Q: The target is a metal-dependent transcription regulator from unclassified Thermoplasmatales.

Target sequence: MLNTITLTRKERDCLVLIGDNAASDFPLRLVEVANSLGIKSPTALNLVKRLVSKGMLLREHGMLVLSAEGKEEYARIIESHRVIETLMTRNGVDLDDACRLSCNLDFIIDETAVNSIFNQLGKPKSCPHGKKIEVV

Starting antibody Fv, numbered sequentially along each chain: VH: EVKLQQSGAELVKPGASVKLSCTASGFTLTPGFTHWVKQRPGQGLEWIGRIYPGEGYTKYDPKFQGKATITVDMYSNIAYLRLTSLTSEDTAVYYCGRRTGEEISILWGAGTTVTVSS VL: DIELTQSPSSVPVTLGESVSISCRSSTSLVYLDGLNWLYWFLQRPGQSPQLLIYYASRRYSGVSDRFSGSGSGTDFTLRISRVEAGDFGVYYCLQDLKSPYTFGSGTKLEIK

Backbone model:
């Protein structure tokens, strides 16, 4: 039925955190994930283990990176976020509220629905934060 | 202990369909991705596609869209590859594959030979 | 689609010799994380492929240190030192940076 992999909000936040860090010189370790997400280390460990078992992350010598499938899911979530955010701001939602609400929706909404919204918006080139929108 | 067991060889006629199976032992196919790969006689490997079980989220190489359908029965822990409208180009060994565990590893089945002959 | 071109297509080798196998990608295989998403597999006669190298240069658990991978971006090399009987077969590179995931055409290592 759904055209997406089922993630919890916390799993989505962790995946996005690791994806956003990909260009950094330093891959994230568990303690940094825990601190950035505002959760305790045992909770972060369970979260990371679930993402690894879902095939979203690879773990090697304590370092966390996106898998092939994780890179695809990260890109999908980011593009979904930017499309939803654009929809909301064009309809009068304050930018901060639109961003916060889009974080609740971007991992749930399927690709077909995102593509339909993108087309109805006139295929916008950038989101309200000035980030490029590339619907996959 | 951890392995993928694939079904036996298939001899089929052109135009028919075939359904190949890949049973996981020592682990469950959900969560995680299962892949299928084709190897024609004397030729290299071609990625067909993958599935995430439960949600049924699939992705295929465009060359195999309409030819191949990947499914998983989560209860029996079996992945399937269905090939339709078979031609001589479909004669090949078909492998299932899986990335498993904490470490980077790739587990392969032993392959199933499909022969399409009139 | 990302194309992987392997060379040579076949190489005859005497036991104890060293050999290098090339894989060239049509586009860079480096992701934002700085890693090259390139793998090397060996397929022995009658067997399924087995993983040797991931991230272009890292040996998979249990793989002999006679195997080493190098290269970055578009040009990659697998080196096999002191070739043994168990090393004969077809070597494939694979990219999983972007779907569809693609294999190189293969390099057959055969006894001279």
């Amino acid at each position: 039925m759904l055209n997406t992999i089922t993630l919890t909000r916390k799993e989505r936040d962790c995946l996005v955190l690791i994806g956003d860090n990909a260009a950094s010189d330093f891959p994230l370790r568990l303690v940094e994930v825990a601190n950035s997400l505002g959760i305790k280390s045992p909770t972060a460990l369970n979260l990371v283990k679930r993402l690894v078992s879902k095939g979203m992350l690879l773990r090697e010598h304590g370092m966390l990176v996106l898998s092939a499938e994780g890179k695809e899911e990260y890109a999908r979530i980011i593009e979904s976020h930017r499309v939803i955010e654009t929809l909301m701001t064009r309809n009068g939602v304050d930018l901060d509220d639109a961003c916060r609400l889009s974080c609740n929706l971007d991992f749930i909404i399927d690709e077909t629905a995102v593509n339909s919204i993108f087309n109805q918006l006139g295929k916008p080139k950038s989101c309200p934060h000035g980030k490029k929108i590339e619907v996959v | 202990e951890v392995k993928l067991q694939q079904s036996g060889a298939e001899l089929v006629k052109p135009g028919a369909s075939v359904k190949l199976s890949c049973t996981a032992s020592g682990f469950t196919l959900t969560p995680g991705f299962t892949h299928w790969v084709k190897q024609r006689p004397g030729q290299g490997l071609e990625w067909i596609g993958r599935i995430y079980p439960g949600e049924g989220y699939t992705k295929y190489d465009p060359k195999f869209q309409g030819k191949a359908t990947i499914t998983v029965d989560m209860y029996s822990n079996i992945a399937y590859l269905r090939l339709t409208s078979l031609t001589s180009e479909d004669t090949a060994v078909y492998y299932c594959g899986r990335r498993t565990g904490e470490e980077i590893s790739i587990l392969w089945g032993a392959g199933t030979t499909v022969t399409v002959s009139s | 689609d990302i194309e992987l071109t392997q060379s040579p297509s076949s190489v005859p080798v005497t036991l104890g010799e060293s050999v290098s196998i090339s894989c060239r990608s049509s586009t860079s295989l480096v992701y934002l994380d700085g890693l090259n998403w390139l793998y090397w597999f060996l397929q022995r006669p009658g067997q399924s492929p087995q993983l040797l190298i991931y991230y272009a240069s890292r040996r998979y658990s249990g793989v002999s240190d006679r195997f080493s991978g190098s290269g970055s971006g578009t040009d990659f090399t697998l080196r096999i030192s002191r070739v043994e009987a168990g090393d004969f077969g077809v070597y494939y590179c694979l990219q999983d940076l972007k779907s569809p995931y693609t294999f190189g055409s293969g390099t057959k290592l055969e006894i001279k």

A: The structures, and every verdict on whether a mutation strengthens, weakens or preserves binding, are computed rather than measured.

Q: What does light-chain Arg58Tyr do in the first round?

A: Predicted binding is about the same, so the starting design remains the incumbent. The arginine, in CDR-L2, forms a salt bridge with target Glu60, while tyrosine finds no lasting contact. That charge pair appears dispensable, perhaps because light-chain Tyr54 also engages Glu60.

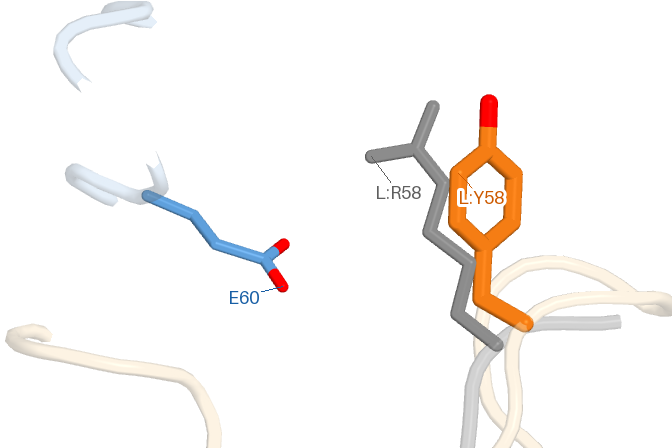
Light-chain Arg58Tyr beside target Glu60, with the old side chain gray, the new one orange and target residues blue. Here and below, any dashes link polar atoms that lie close in one sampled model; a bond that most other predictions lack is treated as absent in the text.

Q: And heavy-chain Gly32Ser, in CDR-H1?

A: The calculation strongly disfavors it. The glycine only grazes target Ser53 and Lys54, and with serine the antibody cannot be placed reliably. The loop may need glycine's small size or backbone freedom.

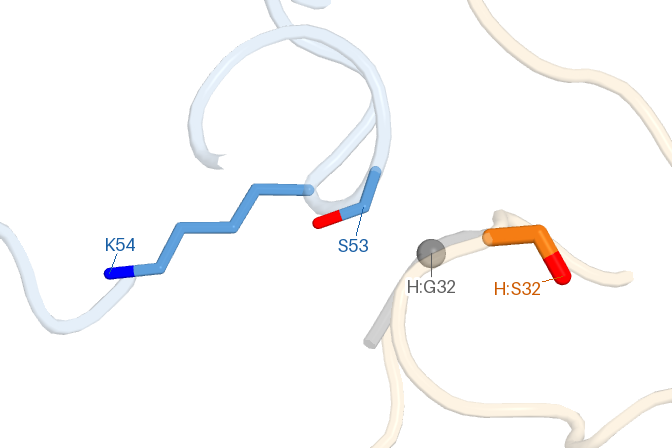
Heavy-chain Gly32Ser, overlaid on the earlier pose, with target Ser53 and Lys54.

Q: How does light-chain Tyr55Asp fare?

A: Predicted binding is much weaker. This CDR-L2 tyrosine brushes target Leu58, Glu60 and Val65, and the variant has no dependable binding mode. Aspartate plausibly suits these neighbors poorly, bringing a negative charge near a glutamate and two hydrophobic side chains.

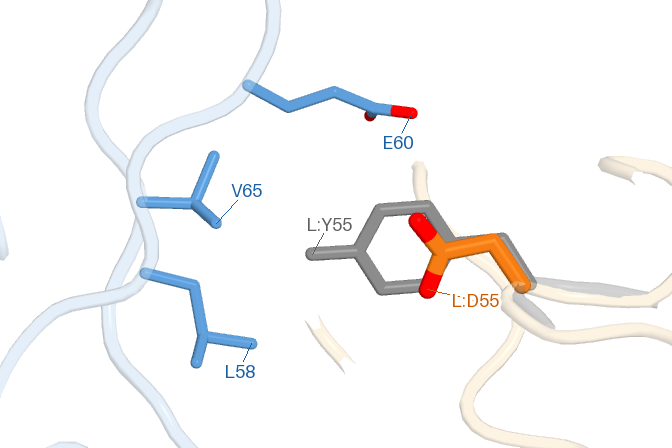
Light-chain Tyr55Asp, overlaid on the earlier pose, with target Leu58, Glu60 and Val65.

Q: What about light-chain Tyr31Leu, in CDR-L1?

A: It is heavily disfavored by the calculation. The tyrosine rests against target Lys71, whereas the leucine variant's placement is uncertain. A flat ring can support lysine's long side chain, and a shorter, branched hydrophobe may be a poor substitute.

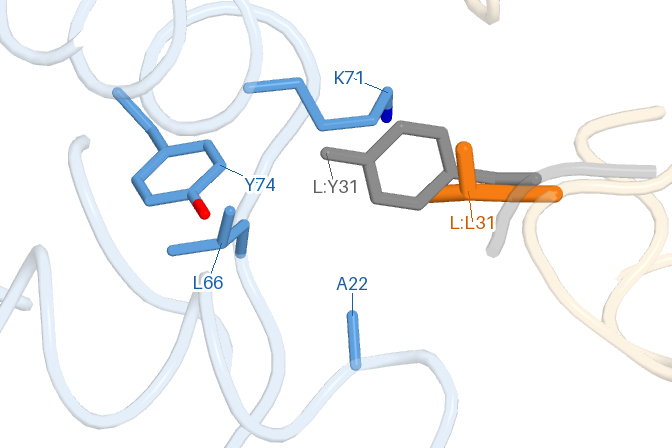
Light-chain Tyr31Leu, overlaid on the earlier pose, with target Ala22, Leu66, Lys71 and Tyr74.

Q: And light-chain Trp37Ile, in the same loop?

A: Binding is predicted to be far weaker. Tryptophan spans target Leu58, Leu66, Ser67 and Lys71, and no trustworthy complex emerges with isoleucine. The smaller side chain probably cannot cover so broad a patch.

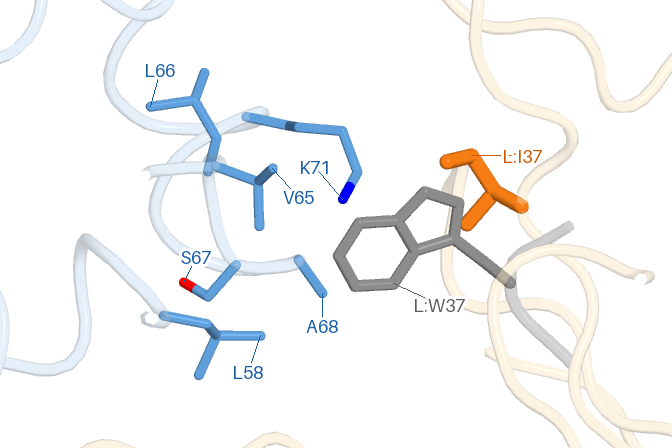
Light-chain Trp37Ile with target Leu58, Val65, Leu66, Ser67, Ala68 and Lys71.

Q: What comes of heavy-chain Ile104Leu, in CDR-H3?

A: Predicted binding is stronger, and this variant becomes the incumbent. Isoleucine lies against target Leu58, while leucine reaches both Leu58 and Glu60. Heavy-chain Glu103 gains a hydrogen bond to the backbone of target His61, and light-chain Trp37 picks up target Val65, though light-chain Asp96 leaves target Ala68. Moving the side chain's branch point outward may let the loop settle more comfortably.

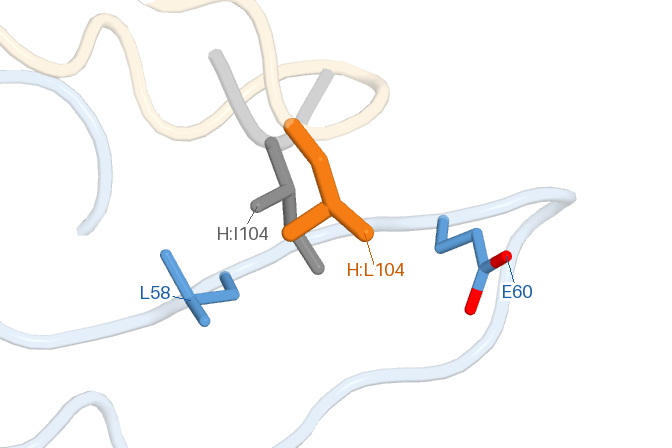
Heavy-chain Ile104Leu with target Leu58 and Glu60.

Q: How about light-chain Leu32Ser, in CDR-L1?

A: The calculation favors it, so it joins heavy-chain Leu104 in the incumbent. Both leucine and serine touch target Ala22, but now light-chain Asp33 also nestles against that alanine. Heavy-chain Arg99 gains a salt bridge with target Glu69, one also seen in the starting design, while heavy-chain Leu104 loses target Leu58. A smaller, polar residue may help the loop fit this edge.

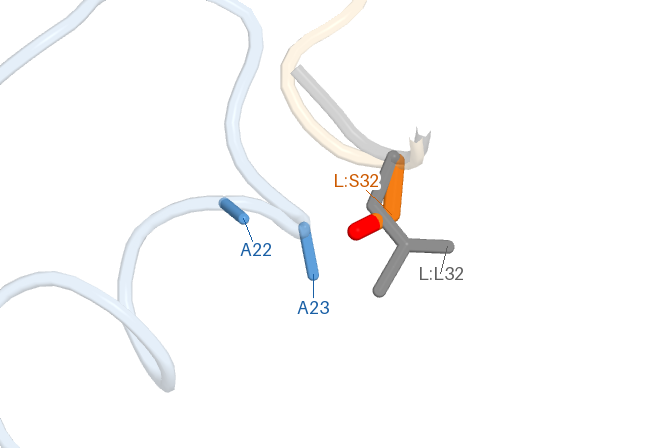
Light-chain Leu32Ser with target Ala22 and Ala23.

Q: And its neighbor, light-chain Asp33Gln?

A: Predicted binding is much weaker. Aspartate sits against target Ala22, their backbones sharing a hydrogen bond. Glutamine bonds to the backbone of target Asn21, Ala22 and Ser24 and touches Asp25, Phe26 and Pro27. Heavy-chain Leu104 recovers target Leu58, but light-chain Trp37 and Leu97 lose target Lys71, and heavy-chain Tyr57 loses target Asn3. The new local contacts may come at the expense of more valuable packing.

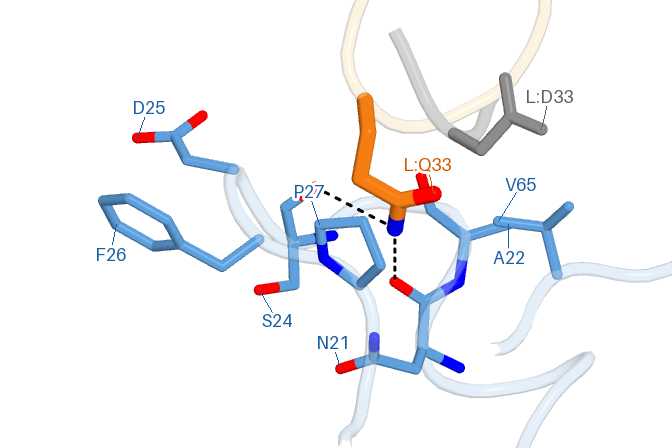
Light-chain Asp33Gln with target Asn21, Ala22, Ser24, Asp25, Phe26 and Pro27.

Q: What does heavy-chain Pro31Phe do?

A: It is strongly disfavored by the calculation. This CDR-H1 proline fits against target Ser53 and Lys54, whereas phenylalanine merely skims Ser53. Heavy-chain Glu103 also loses its packing with target Glu60. Proline's compact, rigid ring may hold the loop in a useful shape.

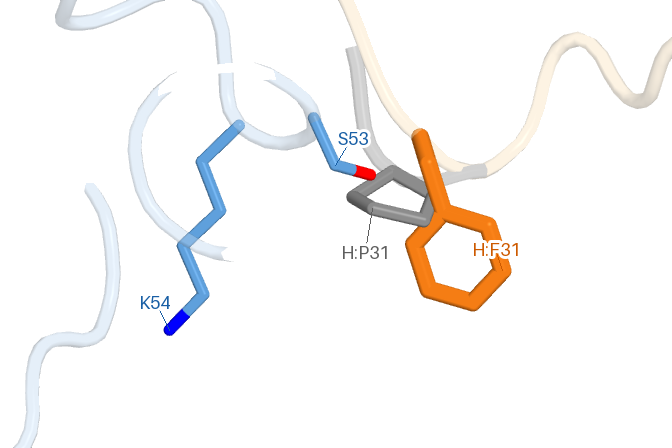
Heavy-chain Pro31Phe with target Ser53 and Lys54.

Q: What happens with heavy-chain Glu102Tyr, in CDR-H3?

A: Computed binding is far weaker. Glutamate lies against target Val52 and Arg59 and forms a salt bridge with the arginine. The tyrosine variant cannot be positioned with confidence, possibly because of the lost charge, the added bulk or both.

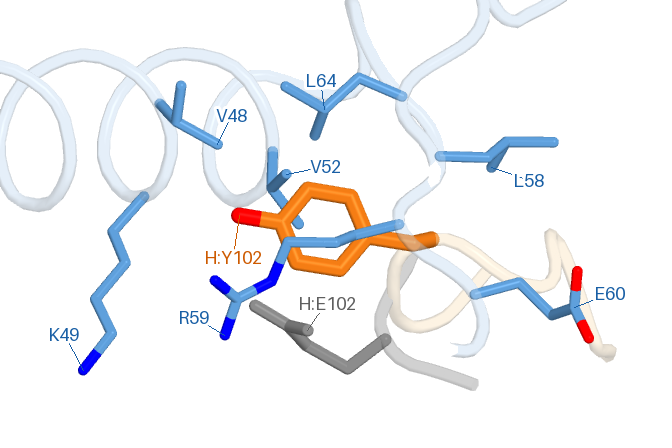
Heavy-chain Glu102Tyr, overlaid on the earlier pose, with target residues including Val52 and Arg59.

Q: And light-chain Ser32Thr?

A: Predicted binding is essentially unchanged, and the incumbent keeps serine. Both residues contact target Ala22, which suggests that either small, polar side chain will serve.

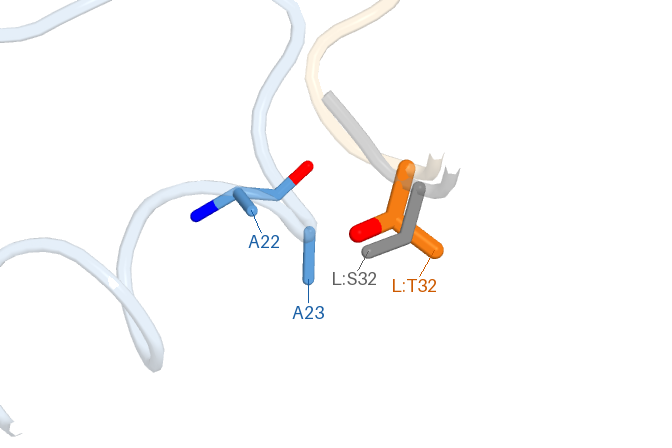
Light-chain Ser32Thr with target Ala22 and Ala23.

Q: How does the round with light-chain Tyr31Asp go?

A: The calculation disfavors it by a wide margin. Packing against target Lys71 gives way to a salt bridge, and light-chain Asp33 forms another with that lysine. Light-chain Ser32 gains a hydrogen bond to the backbone of target Ala22, but packing is lost between light-chain Asp33 and Ala22 and between light-chain Leu97 and Lys71. Together with the leucine result, this suggests that tyrosine's ring matters more than charge pairing or hydrophobicity alone.

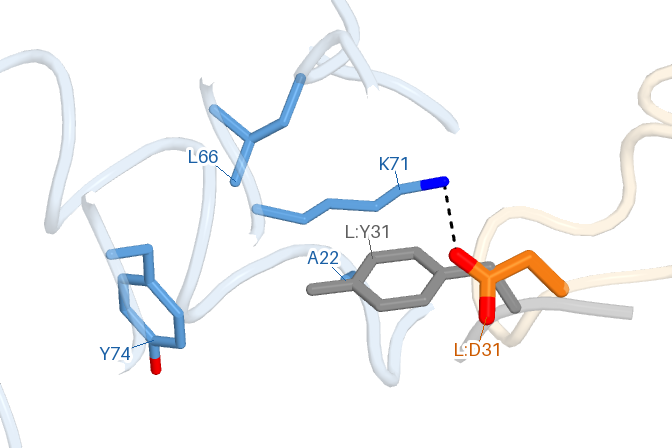
Light-chain Tyr31Asp with target Ala22, Leu66, Lys71 and Tyr74.

Q: What about heavy-chain Gly101Leu, in CDR-H3?

A: Expected binding is much weaker. The glycine's backbone hydrogen-bonds to that of target Arg59, and the leucine variant yields no reliable arrangement. So close an approach to the target strand probably leaves little room for a bulky side chain.

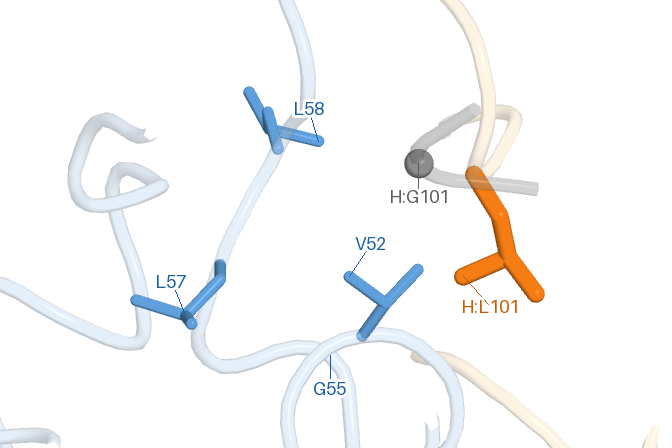
Heavy-chain Gly101Leu with target Val52, Gly55, Leu57 and Leu58.

Q: And light-chain Tyr101Trp, in CDR-L3?

A: This mutation is sharply disfavored by the calculation. Tyrosine leans on target Ala68 and hydrogen-bonds to Glu69, while tryptophan holds no consistent contact. Hydrogen bonds also disappear between light-chain Ser99 and target Glu72, and between heavy-chain Glu103 and target His61. The larger ring lacks the hydroxyl and may unsettle the surrounding interface.

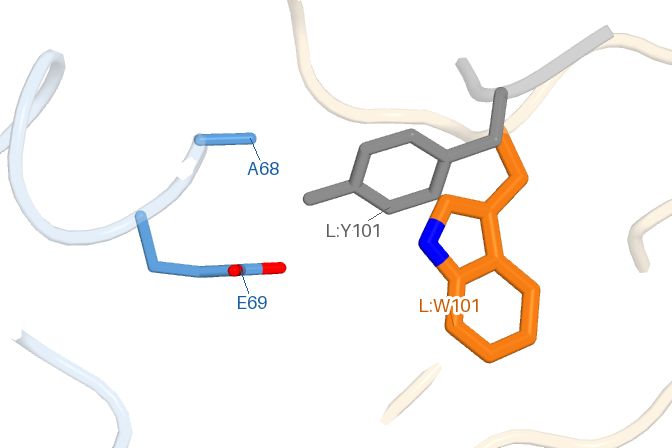
Light-chain Tyr101Trp with target Ala68 and Glu69.

Q: What does heavy-chain Gly54Glu do, in CDR-H2?

A: Predicted binding stays about level, so the incumbent stands. Neither residue keeps contact with the target, which is probably why the added size and charge are tolerated.

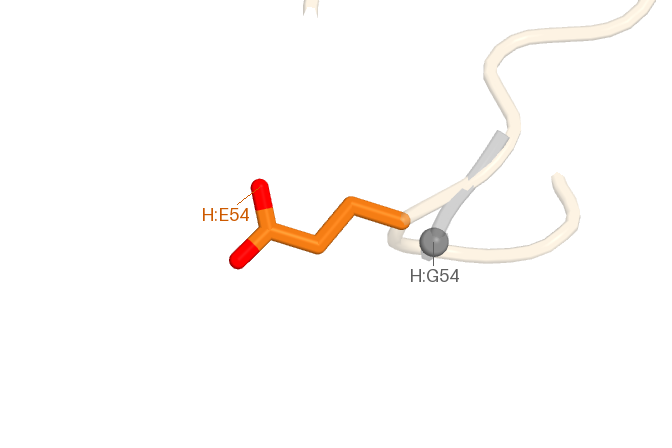
Heavy-chain Gly54Glu, with no target residue near enough to draw.

Q: How does heavy-chain Gly32Ser fare on the present incumbent?

A: Predicted binding is weaker. Here the glycine shares a backbone hydrogen bond with target Ser53, while serine makes no persistent contact. Heavy-chain Pro31 loses target Lys54, and heavy-chain Phe33 loses target Ile5 and Met56. New contacts from heavy-chain Tyr52 to target Ser53 and light-chain Tyr31 to target Leu66 apparently do not compensate. Both rounds with this mutation suggest that the loop fits better with glycine.

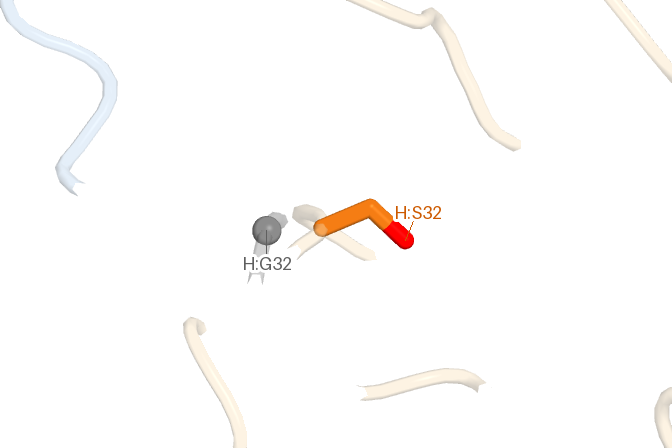
Heavy-chain Gly32Ser, with the old binder overlaid on the new pose and no target residue near enough to draw.

Q: Which design is best overall?

A: The one carrying heavy-chain Ile104Leu and light-chain Leu32Ser. Its predicted binding is much stronger than the starting design's, and its interface is modelled with confidence.

Final sequence: VH: EVKLQQSGAELVKPGASVKLSCTASGFTLTPGFTHWVKQRPGQGLEWIGRIYPGEGYTKYDPKFQGKATITVDMYSNIAYLRLTSLTSEDTAVYYCGRRTGEELSILWGAGTTVTVSS VL: DIELTQSPSSVPVTLGESVSISCRSSTSLVYSDGLNWLYWFLQRPGQSPQLLIYYASRRYSGVSDRFSGSGSGTDFTLRISRVEAGDFGVYYCLQDLKSPYTFGSGTKLEIK

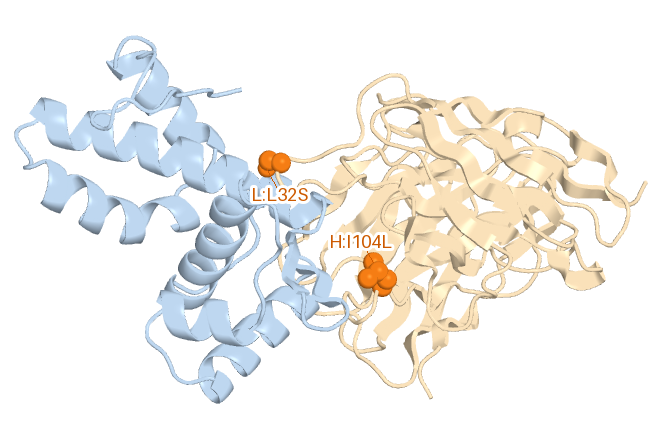
The final complex, with the target pale blue, the binder pale orange and the side chains that differ from the start as orange spheres.

Q: What does this target want from a binder?

A: On the heavy chain, the predictions favor compact Pro31, with Gly32 and Gly101 where backbone meets target backbone. They favor acidic Glu102 facing target Arg59, and leucine over isoleucine at 104. Heavy-chain Arg50, Lys59 and Arg99 pair with target Glu69 and Glu72 in the model, though no round tests them.

On the light chain, the predictions favor aromatics: Tyr31 and Trp37 around target Lys71, Tyr55 near target Leu58, and Tyr101 at target Ala68 and Glu69. They also prefer a small, polar residue at 32 and aspartate over glutamine at 33. Light-chain 58 and heavy-chain 54 each tolerate the one replacement tried.

The calculation argues against enlarging the contacting glycines, replacing those aromatics, or trading established packing for extra hydrogen bonds and salt bridges.